# Designing a minibinder against a DUF1492 domain-containing protein

The target is a DUF1492 domain-containing protein from Clostridium estertheticum.

Target sequence: MNYIEEAEEYLTNYDNLKISLENLRMDVIELDETFKSIKAINYSGMPHGSGAGEPSDAILNKMFQRDQKKVMYDETLNVITRMEKIFANLQEADMKILRLWYIDGYRCEQLIKDLNCSESTIFRNKRKAIRVLAIQLFGLKGIA

Starting binder sequence: MRRSRRDREFERFFLRVLISHLAEKAAERGNARLAAILRQLLAEYAEASGDSGEFFRLFFRRLRRSR

Predicted structure:
Amino acid sequence: MNYIEEAEEYLTNYDNLKISLENLRMDVIELDETFKSIKAINYSGMPHGSGAGEPSDAILNKMFQRDQKKVMYDETLNVITRMEKIFANLQEADMKILRLWYIDGYRCEQLIKDLNCSESTIFRNKRKAIRVLAIQLFGLKGIA
Amino acid sequence: MRRSRRDREFERFFLRVLISHLAEKAAERGNARLAAILRQLLAEYAEASGDSGEFFRLFFRRLRRSR
Repeated sequence: MNYIEEAEEYLTNYDNLKISLENLRMDVIELDETFKSIKAINYSGMPHGSGAGEPSDAILNKMFQRDQKKVMYDETLNVITRMEKIFANLQEADMKILRLWYIDGYRCEQLIKDLNCSESTIFRNKRKAIRVLAIQLFGLKGIA
Repeated sequence: MRRSRRDREFERFFLRVLISHLAEKAAERGNARLAAILRQLLAEYAEASGDSGEFFRLFFRRLRRSR
């Protein structure tokens, strides 16, 4: 595994992870509402035109989907929480360059203007910052 | 209709990270069997080029049964 490249992917996908967390939360809510509706139909006493798909199968399928989304939500939250703890422990200058470059998608020209430093300084500082991040993300896992 | 290349790339990253984290948690909790299953799934996923969603659904079904 190339840990530098993996750290870059974590940063590049950070906003998408946060969006996915919110979407998973909403999916669980929607599945709960659908599950309640299926249960109400099953208790209505009305005939259902289903051969192999009895109401209990539909309920079990919805329970499985909900459990899946809940596990995905919990693990996504764990990943985001770990990343945010690491971000808070990084030096301010390191976090700023990683955020601007990987998360906010700034071009090098914008970084030169915003940070008031040379192109070579930006690349040097970014390389240092991504190495620190990779060590904190994966060096701890390598010890455990 | 078609999901973008970026969306598919994020899904592959997302599933890889999730399966990897779950394998680590299983190992930390002493469940070596589950950890081995998750590592095998991760290896199969790395070689598979296709439907990430279906693979993940089968994974959760196995995890649910192994509880």

Every structure and every change in binding described here is a computed prediction, and none has been measured.

1. What happens when the binder's first helix takes D7→E, F14→L, L18→V and H21→S together? The modelled interface improves greatly. L14 keeps the target's M72 and T76 but lets go of L17, V18 still rests on M72 and E75, and position 7 stays out of contact. S21 exchanges packing against the target's V79 for hydrogen bonds to E75 and N78, while binder E24 gains a salt bridge to R82. Smaller side chains may let the helix settle better, though no edit is isolated. This becomes the parent sequence.

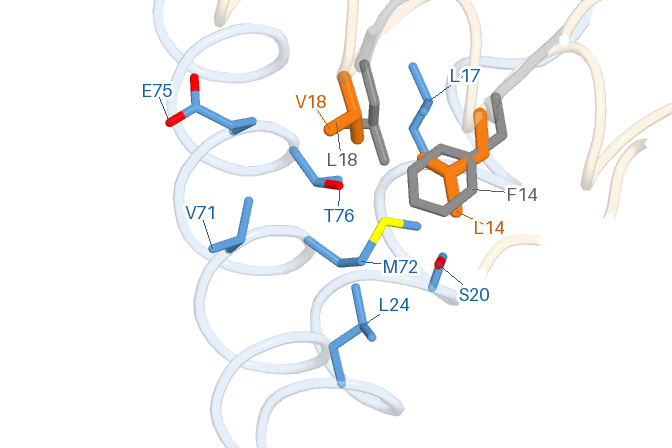
F14→L and L18→V near the target's L17, M72, E75 and T76, with old side chains gray, new ones orange and target residues blue. Dashes in these pictures mark polar contacts in a single prediction; the discussion ignores those that don't recur across predictions.

2. How does the binder respond to R16→Y and S21→N in the first helix, with F56→W and F60→A in the third? Predicted affinity is far lower. Y16 packs against the target's E6 but cannot replace arginine's salt bridges to E6 and E9. N21 loses the serine's hydrogen bonds, and both W56 and A60 largely give up the target's F64. Any of these losses could contribute, and the edits are dropped.

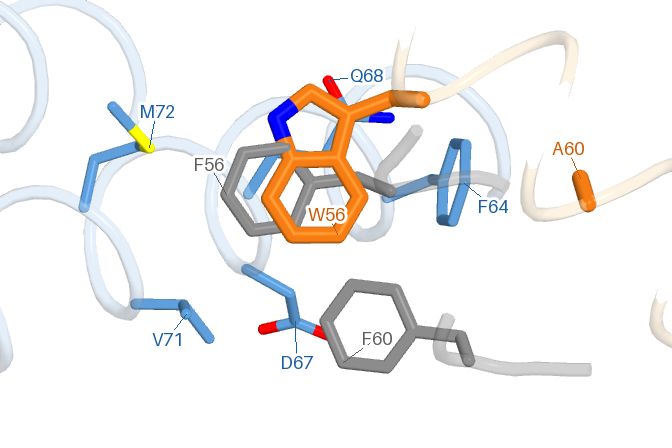
F56→W and F60→A beside the target's F64, Q68, V71 and M72.

3. Suppose the first helix instead receives R16→E, S21→E, E24→K and K25→Y? The variant ranks far worse, and no reliable bound structure emerges. In the parent sequence, R16 pairs with the target's E6 and E9, E24 with R82 and K141, and K25 with E75. The edits reverse or remove those charges and put an acid near E75, so repulsion is a plausible cause.

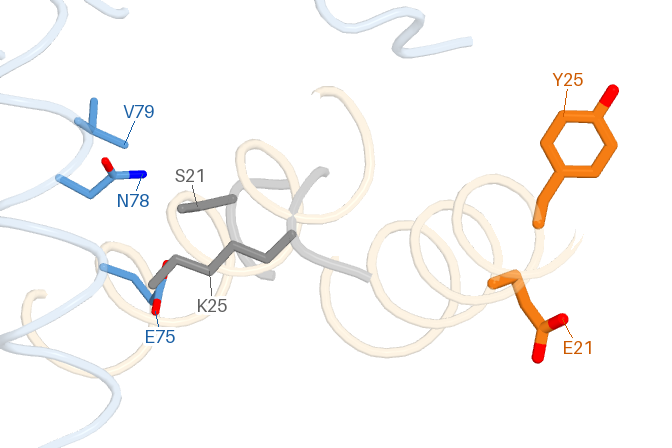
S21→E and K25→Y near the target's E75, N78 and V79, overlaid on the parent's pose.

4. What does F56→I do on its own? Predicted affinity is about the same. The phenylalanine lay against the target's F64, Q68, V71 and M72, whereas isoleucine makes no lasting contact. Binder F60 now meets Q68 and M72, which may compensate. The parent sequence keeps F56.

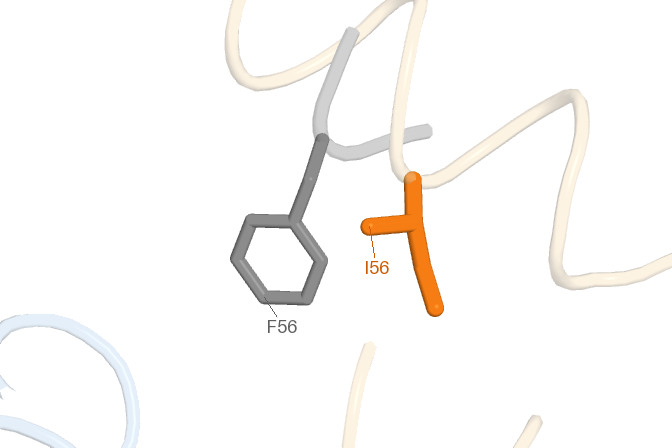
F56→I, with the earlier binder overlaid on the new pose and no target residue near enough to draw.

5. And if S21→T, K25→R and F56→L, each chemically modest, come together? The result is a poorer predicted binder. T21 only grazes the target's E75, N78 and V79, without serine's hydrogen bonds. R25 keeps the salt bridge to E75 but loses the packing, and L56 hardly reaches M72. Since position 56 tolerated isoleucine, suspicion leans toward the first-helix edits, but this step cannot separate them.

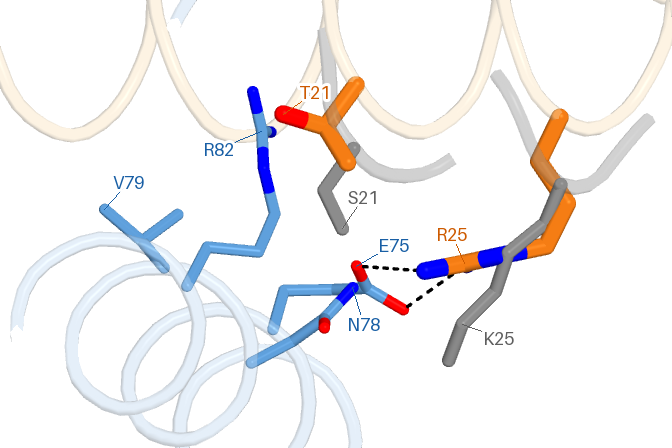
S21→T and K25→R beside the target's E75, N78, V79 and R82.

6. What is the effect of R16→Y alone? It is predicted to be harmful. Tyrosine packs against the target's E6 and forms a hydrogen bond with it, but the salt bridges to E6 and E9 are gone. A neutral hydroxyl seems a poor substitute for a positive charge beside these acids, so R16 stays.

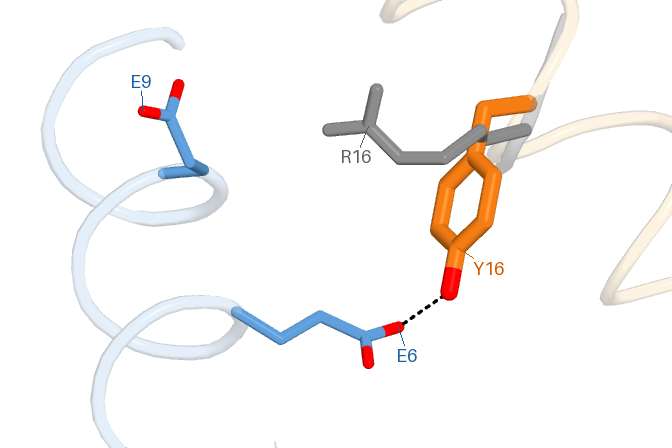
R16→Y beside the target's E6 and E9.

7. Where do L14→W, E24→W and F60→S leave the design? It ranks about level with the parent sequence, which is retained. W14 keeps the target's M72, extends to L17, S20 and L24, and forms a hydrogen bond with T76. Meanwhile W24 gives up the salt bridges to R82 and K141, and S60 leaves F64. Gains at 14 may offset the losses, or each edit may matter little.

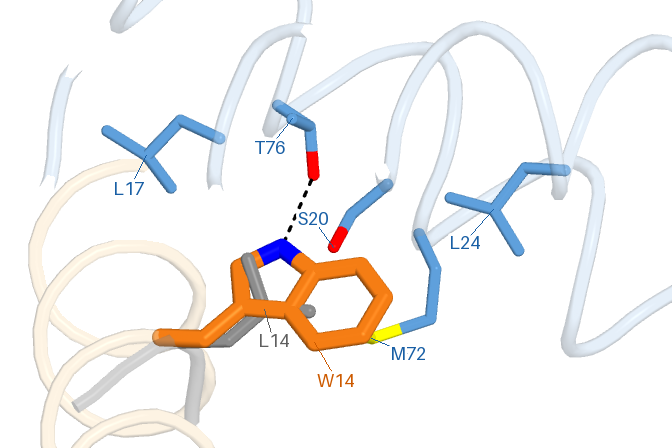
L14→W among the target's L17, S20, L24, M72 and T76.

8. What follows from S21→K, G53→F and F56→N? Predicted affinity falls sharply, and the model cannot place the binder with confidence. The parent's contacts suggest possible reasons. Lysine is much longer than the serine that bonds to the target's E75 and N78, phenylalanine adds bulk where glycine brushed Q68, and asparagine brings a polar group to the greasy patch around V71 and M72.

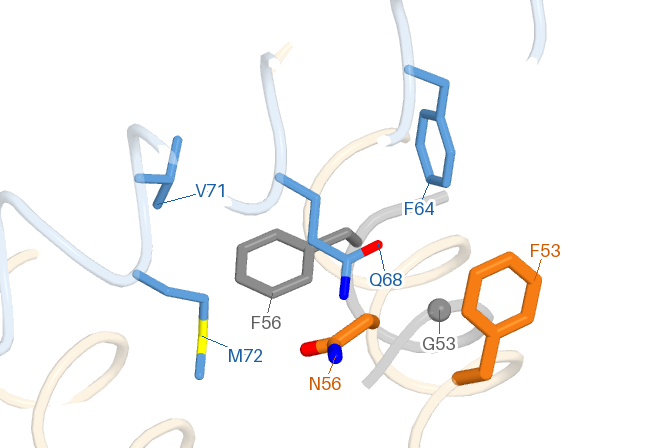
G53→F and F56→N near the target's F64, Q68, V71 and M72, overlaid on the parent's pose.

9. How does the first helix take L22→F? The modelled interface improves. The ring touches the target's V71 and E75, just as leucine did, but the third helix changes its contacts: binder F59 meets V71, F56 leaves it, and F60 moves from F64 to Q68 and M72. The benefit may come from fuller packing in this corner. F22 joins the parent sequence.

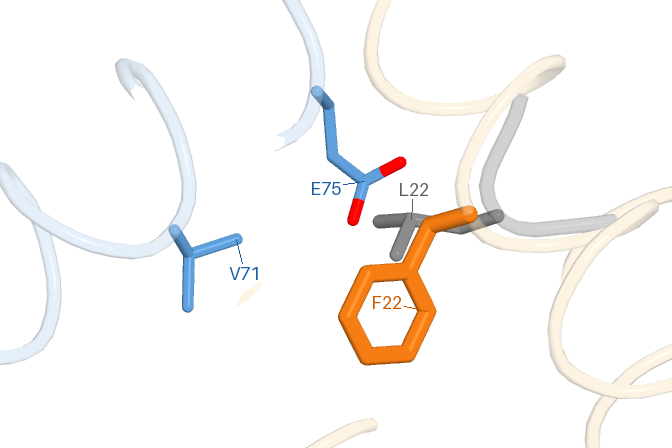
L22→F beside the target's V71 and E75.

10. What about R16→Q, V18→F and F60→W? This is a far poorer predicted binder, with no dependable pose. Glutamine removes the charge facing the target's E6 and E9, while the other edits enlarge side chains that already lie against M72. Lost attraction and crowding are both plausible, and none of the edits is kept.

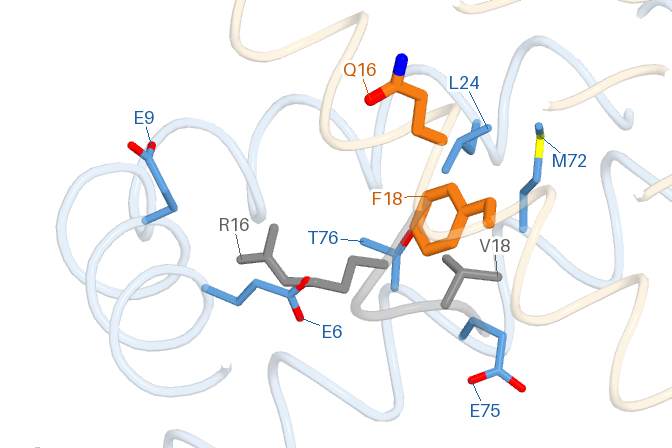
R16→Q and V18→F with the target's E6, E9, M72, E75 and T76.

11. What comes of V17→A, in the middle of the first helix? Predicted affinity is lower. Valine lies against the target's Y10 and V79, but alanine reaches only Y10, and binder R16 also loses its salt bridge to E6. The valine's methyl groups appear to fill useful hydrophobic space, so it stays.

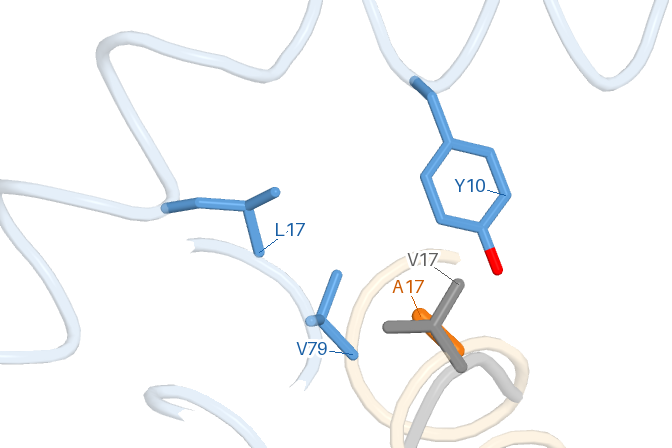
V17→A among the target's Y10, L17 and V79.

12. How do F10→Y, K25→G and F60→V fare as a group? The modelled interface deteriorates. Y10 gains hydrogen bonds to the target's S20 and the backbone of N16, but stops packing on L17. G25 loses the salt bridge to E75, and glycine also tends to destabilize helices. V60 touches F64 and Q68 while leaving V71 and M72. Whatever the new hydrogen bonds contribute, the combination is not carried forward.

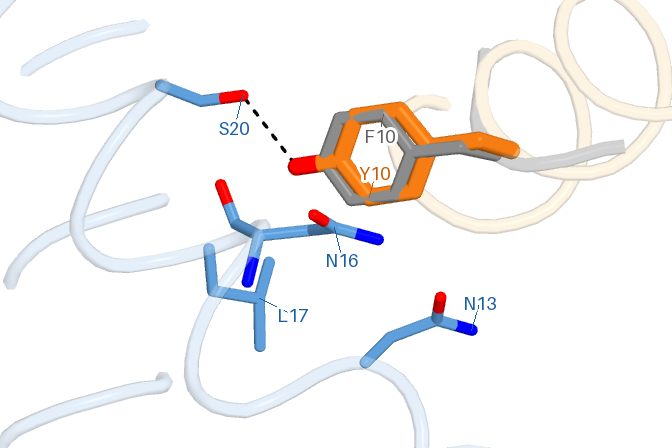
F10→Y beside the target's N13, N16, L17 and S20.

13. What happens with I37→S and Q40→E in the second helix and R65→E in the third? Together they are predicted to be helpful. None of these positions holds a lasting contact with the target before or after, so the contacts do not explain the gain. An effect on the binder's fold or its reduced positive charge is conceivable. All three enter the parent sequence.

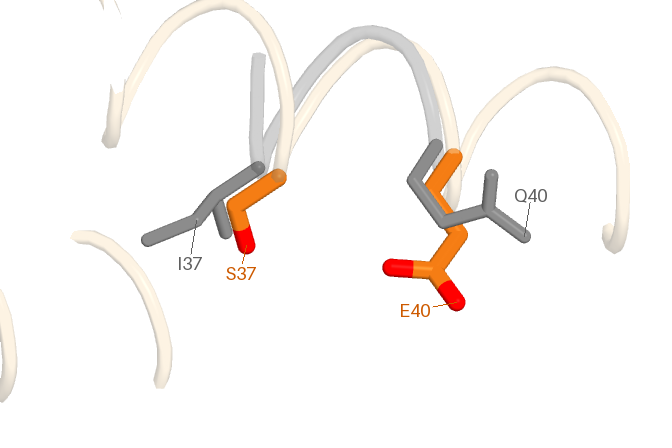
I37→S and Q40→E, with no target residue near enough to draw.

14. What does the single edit F13→N bring? The design ranks far worse, and its placement on the target becomes uncertain. Binder F13 lies among the target's E9, Y10, N13 and L17. Small, polar asparagine cannot cover that surface as the ring does, which suggests that F13 is an anchor.

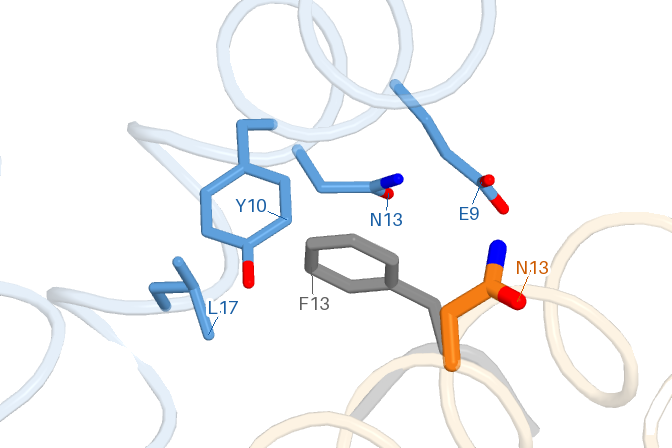
F13→N near the target's E9, Y10, N13 and L17, overlaid on the parent's pose.

15. How does F60→L compare with the parent sequence? Predicted affinity is much lower. Leucine keeps the target's Q68 but loses V71 and M72. In the first helix, binder S21 also loses its hydrogen bond to N78, and E24 its salt bridge to R82. F60 may help seat the whole binder in this background. Serine was tolerated here in step 7, but with other edits and before F22 changed the packing.

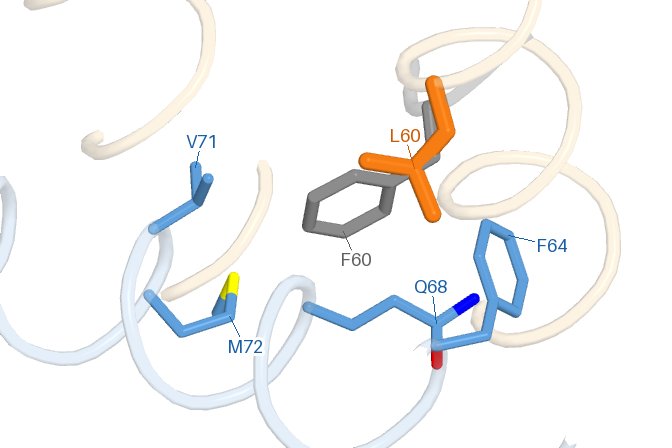
F60→L beside the target's F64, Q68, V71 and M72.

16. What if position 22 takes a charge, with F22→R? The edit is predicted to be harmless, though it brings no gain. Arginine gives up the target's V71 but still packs against E75 and adds a salt bridge to it, while binder R16 loses its link to E6. Charge pairing may stand in for the ring's packing. The parent sequence keeps F22.

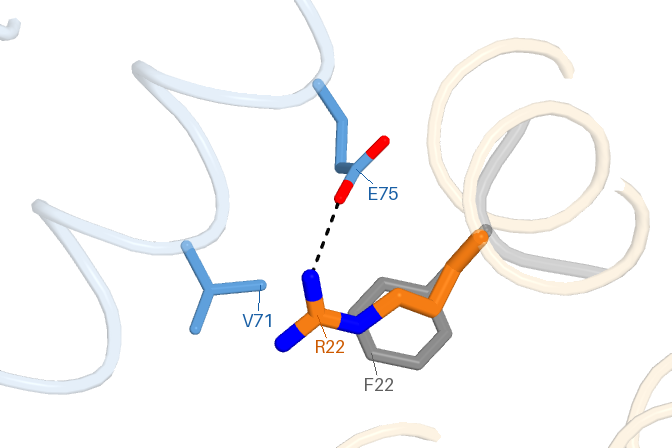
F22→R beside the target's V71 and E75.

17. What results when F22→Y accompanies K25→G and F60→V? The variant is a poorer predicted binder. Y22 preserves the contacts with the target's V71 and E75. G25 again abandons E75, V60 again leaves V71 and M72, and binder S21 loses its bond to N78. The two edits shared with step 12 are the likelier cause, although neither is tested alone.

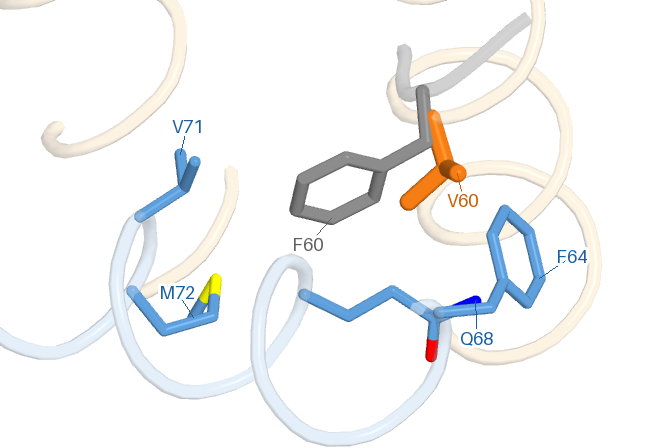
F60→V beside the target's F64, Q68, V71 and M72.

18. How do F13→N, R16→M, V17→T and F60→L behave in combination? The design ranks far worse and yields no trustworthy complex. F13→N and F60→L were each predicted to be very harmful alone, which could suffice. Methionine also removes the charge near the target's E6 and E9, and threonine puts a hydroxyl by Y10 and V79, but their own effects cannot be read.

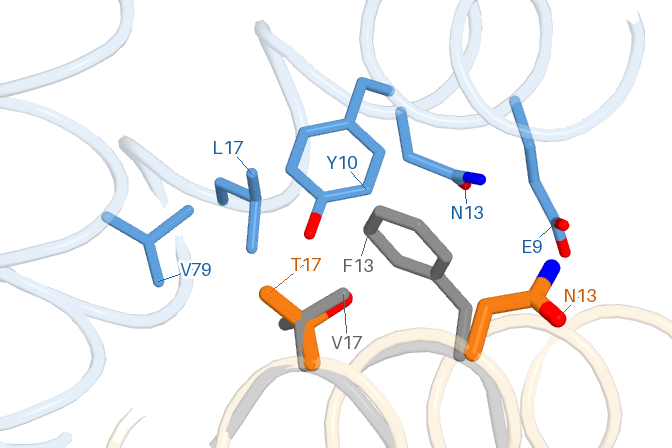
F13→N and V17→T near the target's Y10, N13, L17 and V79, overlaid on the parent's pose.

19. What do F10→I, F13→Y and S21→D do to the first helix's binding face? Predicted affinity drops steeply, and the binding pose is unresolved. Isoleucine removes the ring that spans the target's N13, N16, L17 and S20. Tyrosine adds a hydroxyl that may not fit at 13, and aspartate probably repels the target's E75. These edits are dropped too.

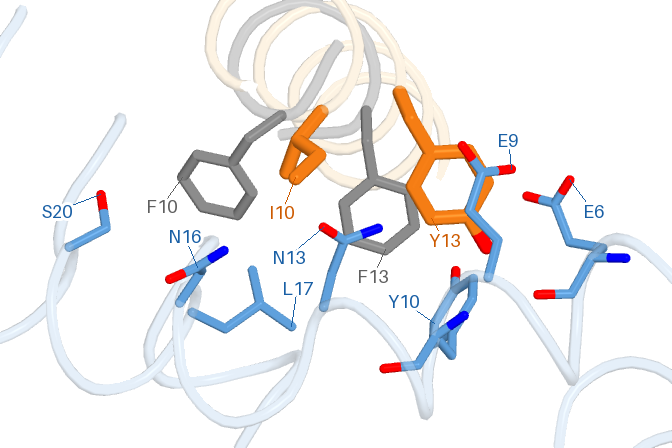
F10→I and F13→Y near the target's E9, Y10, N13, N16 and L17, overlaid on the parent's pose.

The best design is the one from step 13, carrying D7→E, F14→L, L18→V, H21→S, L22→F, I37→S, Q40→E and R65→E. It ranks far better than the start, and its interface is predicted with confidence.

Final binder sequence: MRRSRREREFERFLLRVVISSFAEKAAERGNARLAASLRELLAEYAEASGDSGEFFRLFFRRLRESR

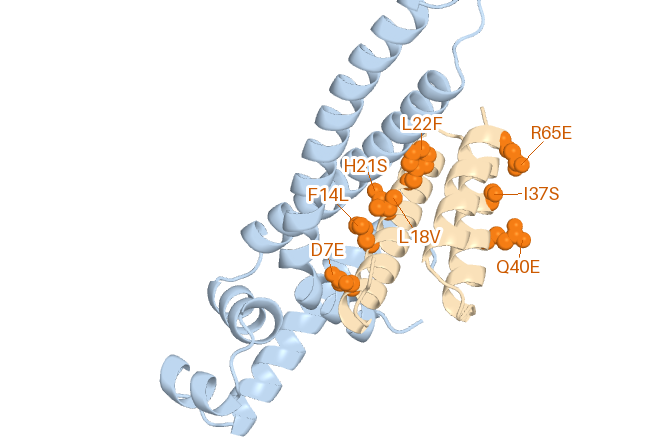
The whole final complex, with the target pale blue, the binder pale orange and side chains that differ from the start as orange spheres.

What, then, does this target want? The predictions favor a hydrophobic stripe along the binder's first helix, supported by the third. Single edits argue for F13 against the target's Y10 and L17, V17 against Y10 and V79, and F60 against Q68, V71 and M72. Position 22 does better with phenylalanine than leucine, and arginine serves about as well. F10 near the target's L17, and L14 and V18 on M72, complete the stripe, though they were changed only in groups. Position 56 appears more forgiving.

Around that stripe, the predictions favor complementary polar side chains: R16 facing the target's E6 and E9 and, on less direct evidence, K25 facing E75 and E24 facing R82. At 21 they favor a small serine bonding to E75 and N78, as every combination that replaced it ranked worse. They weigh against shrinking the side chains at 13, 17 and 60, removing the positive charge at 16, and placing acids opposite the target's glutamates.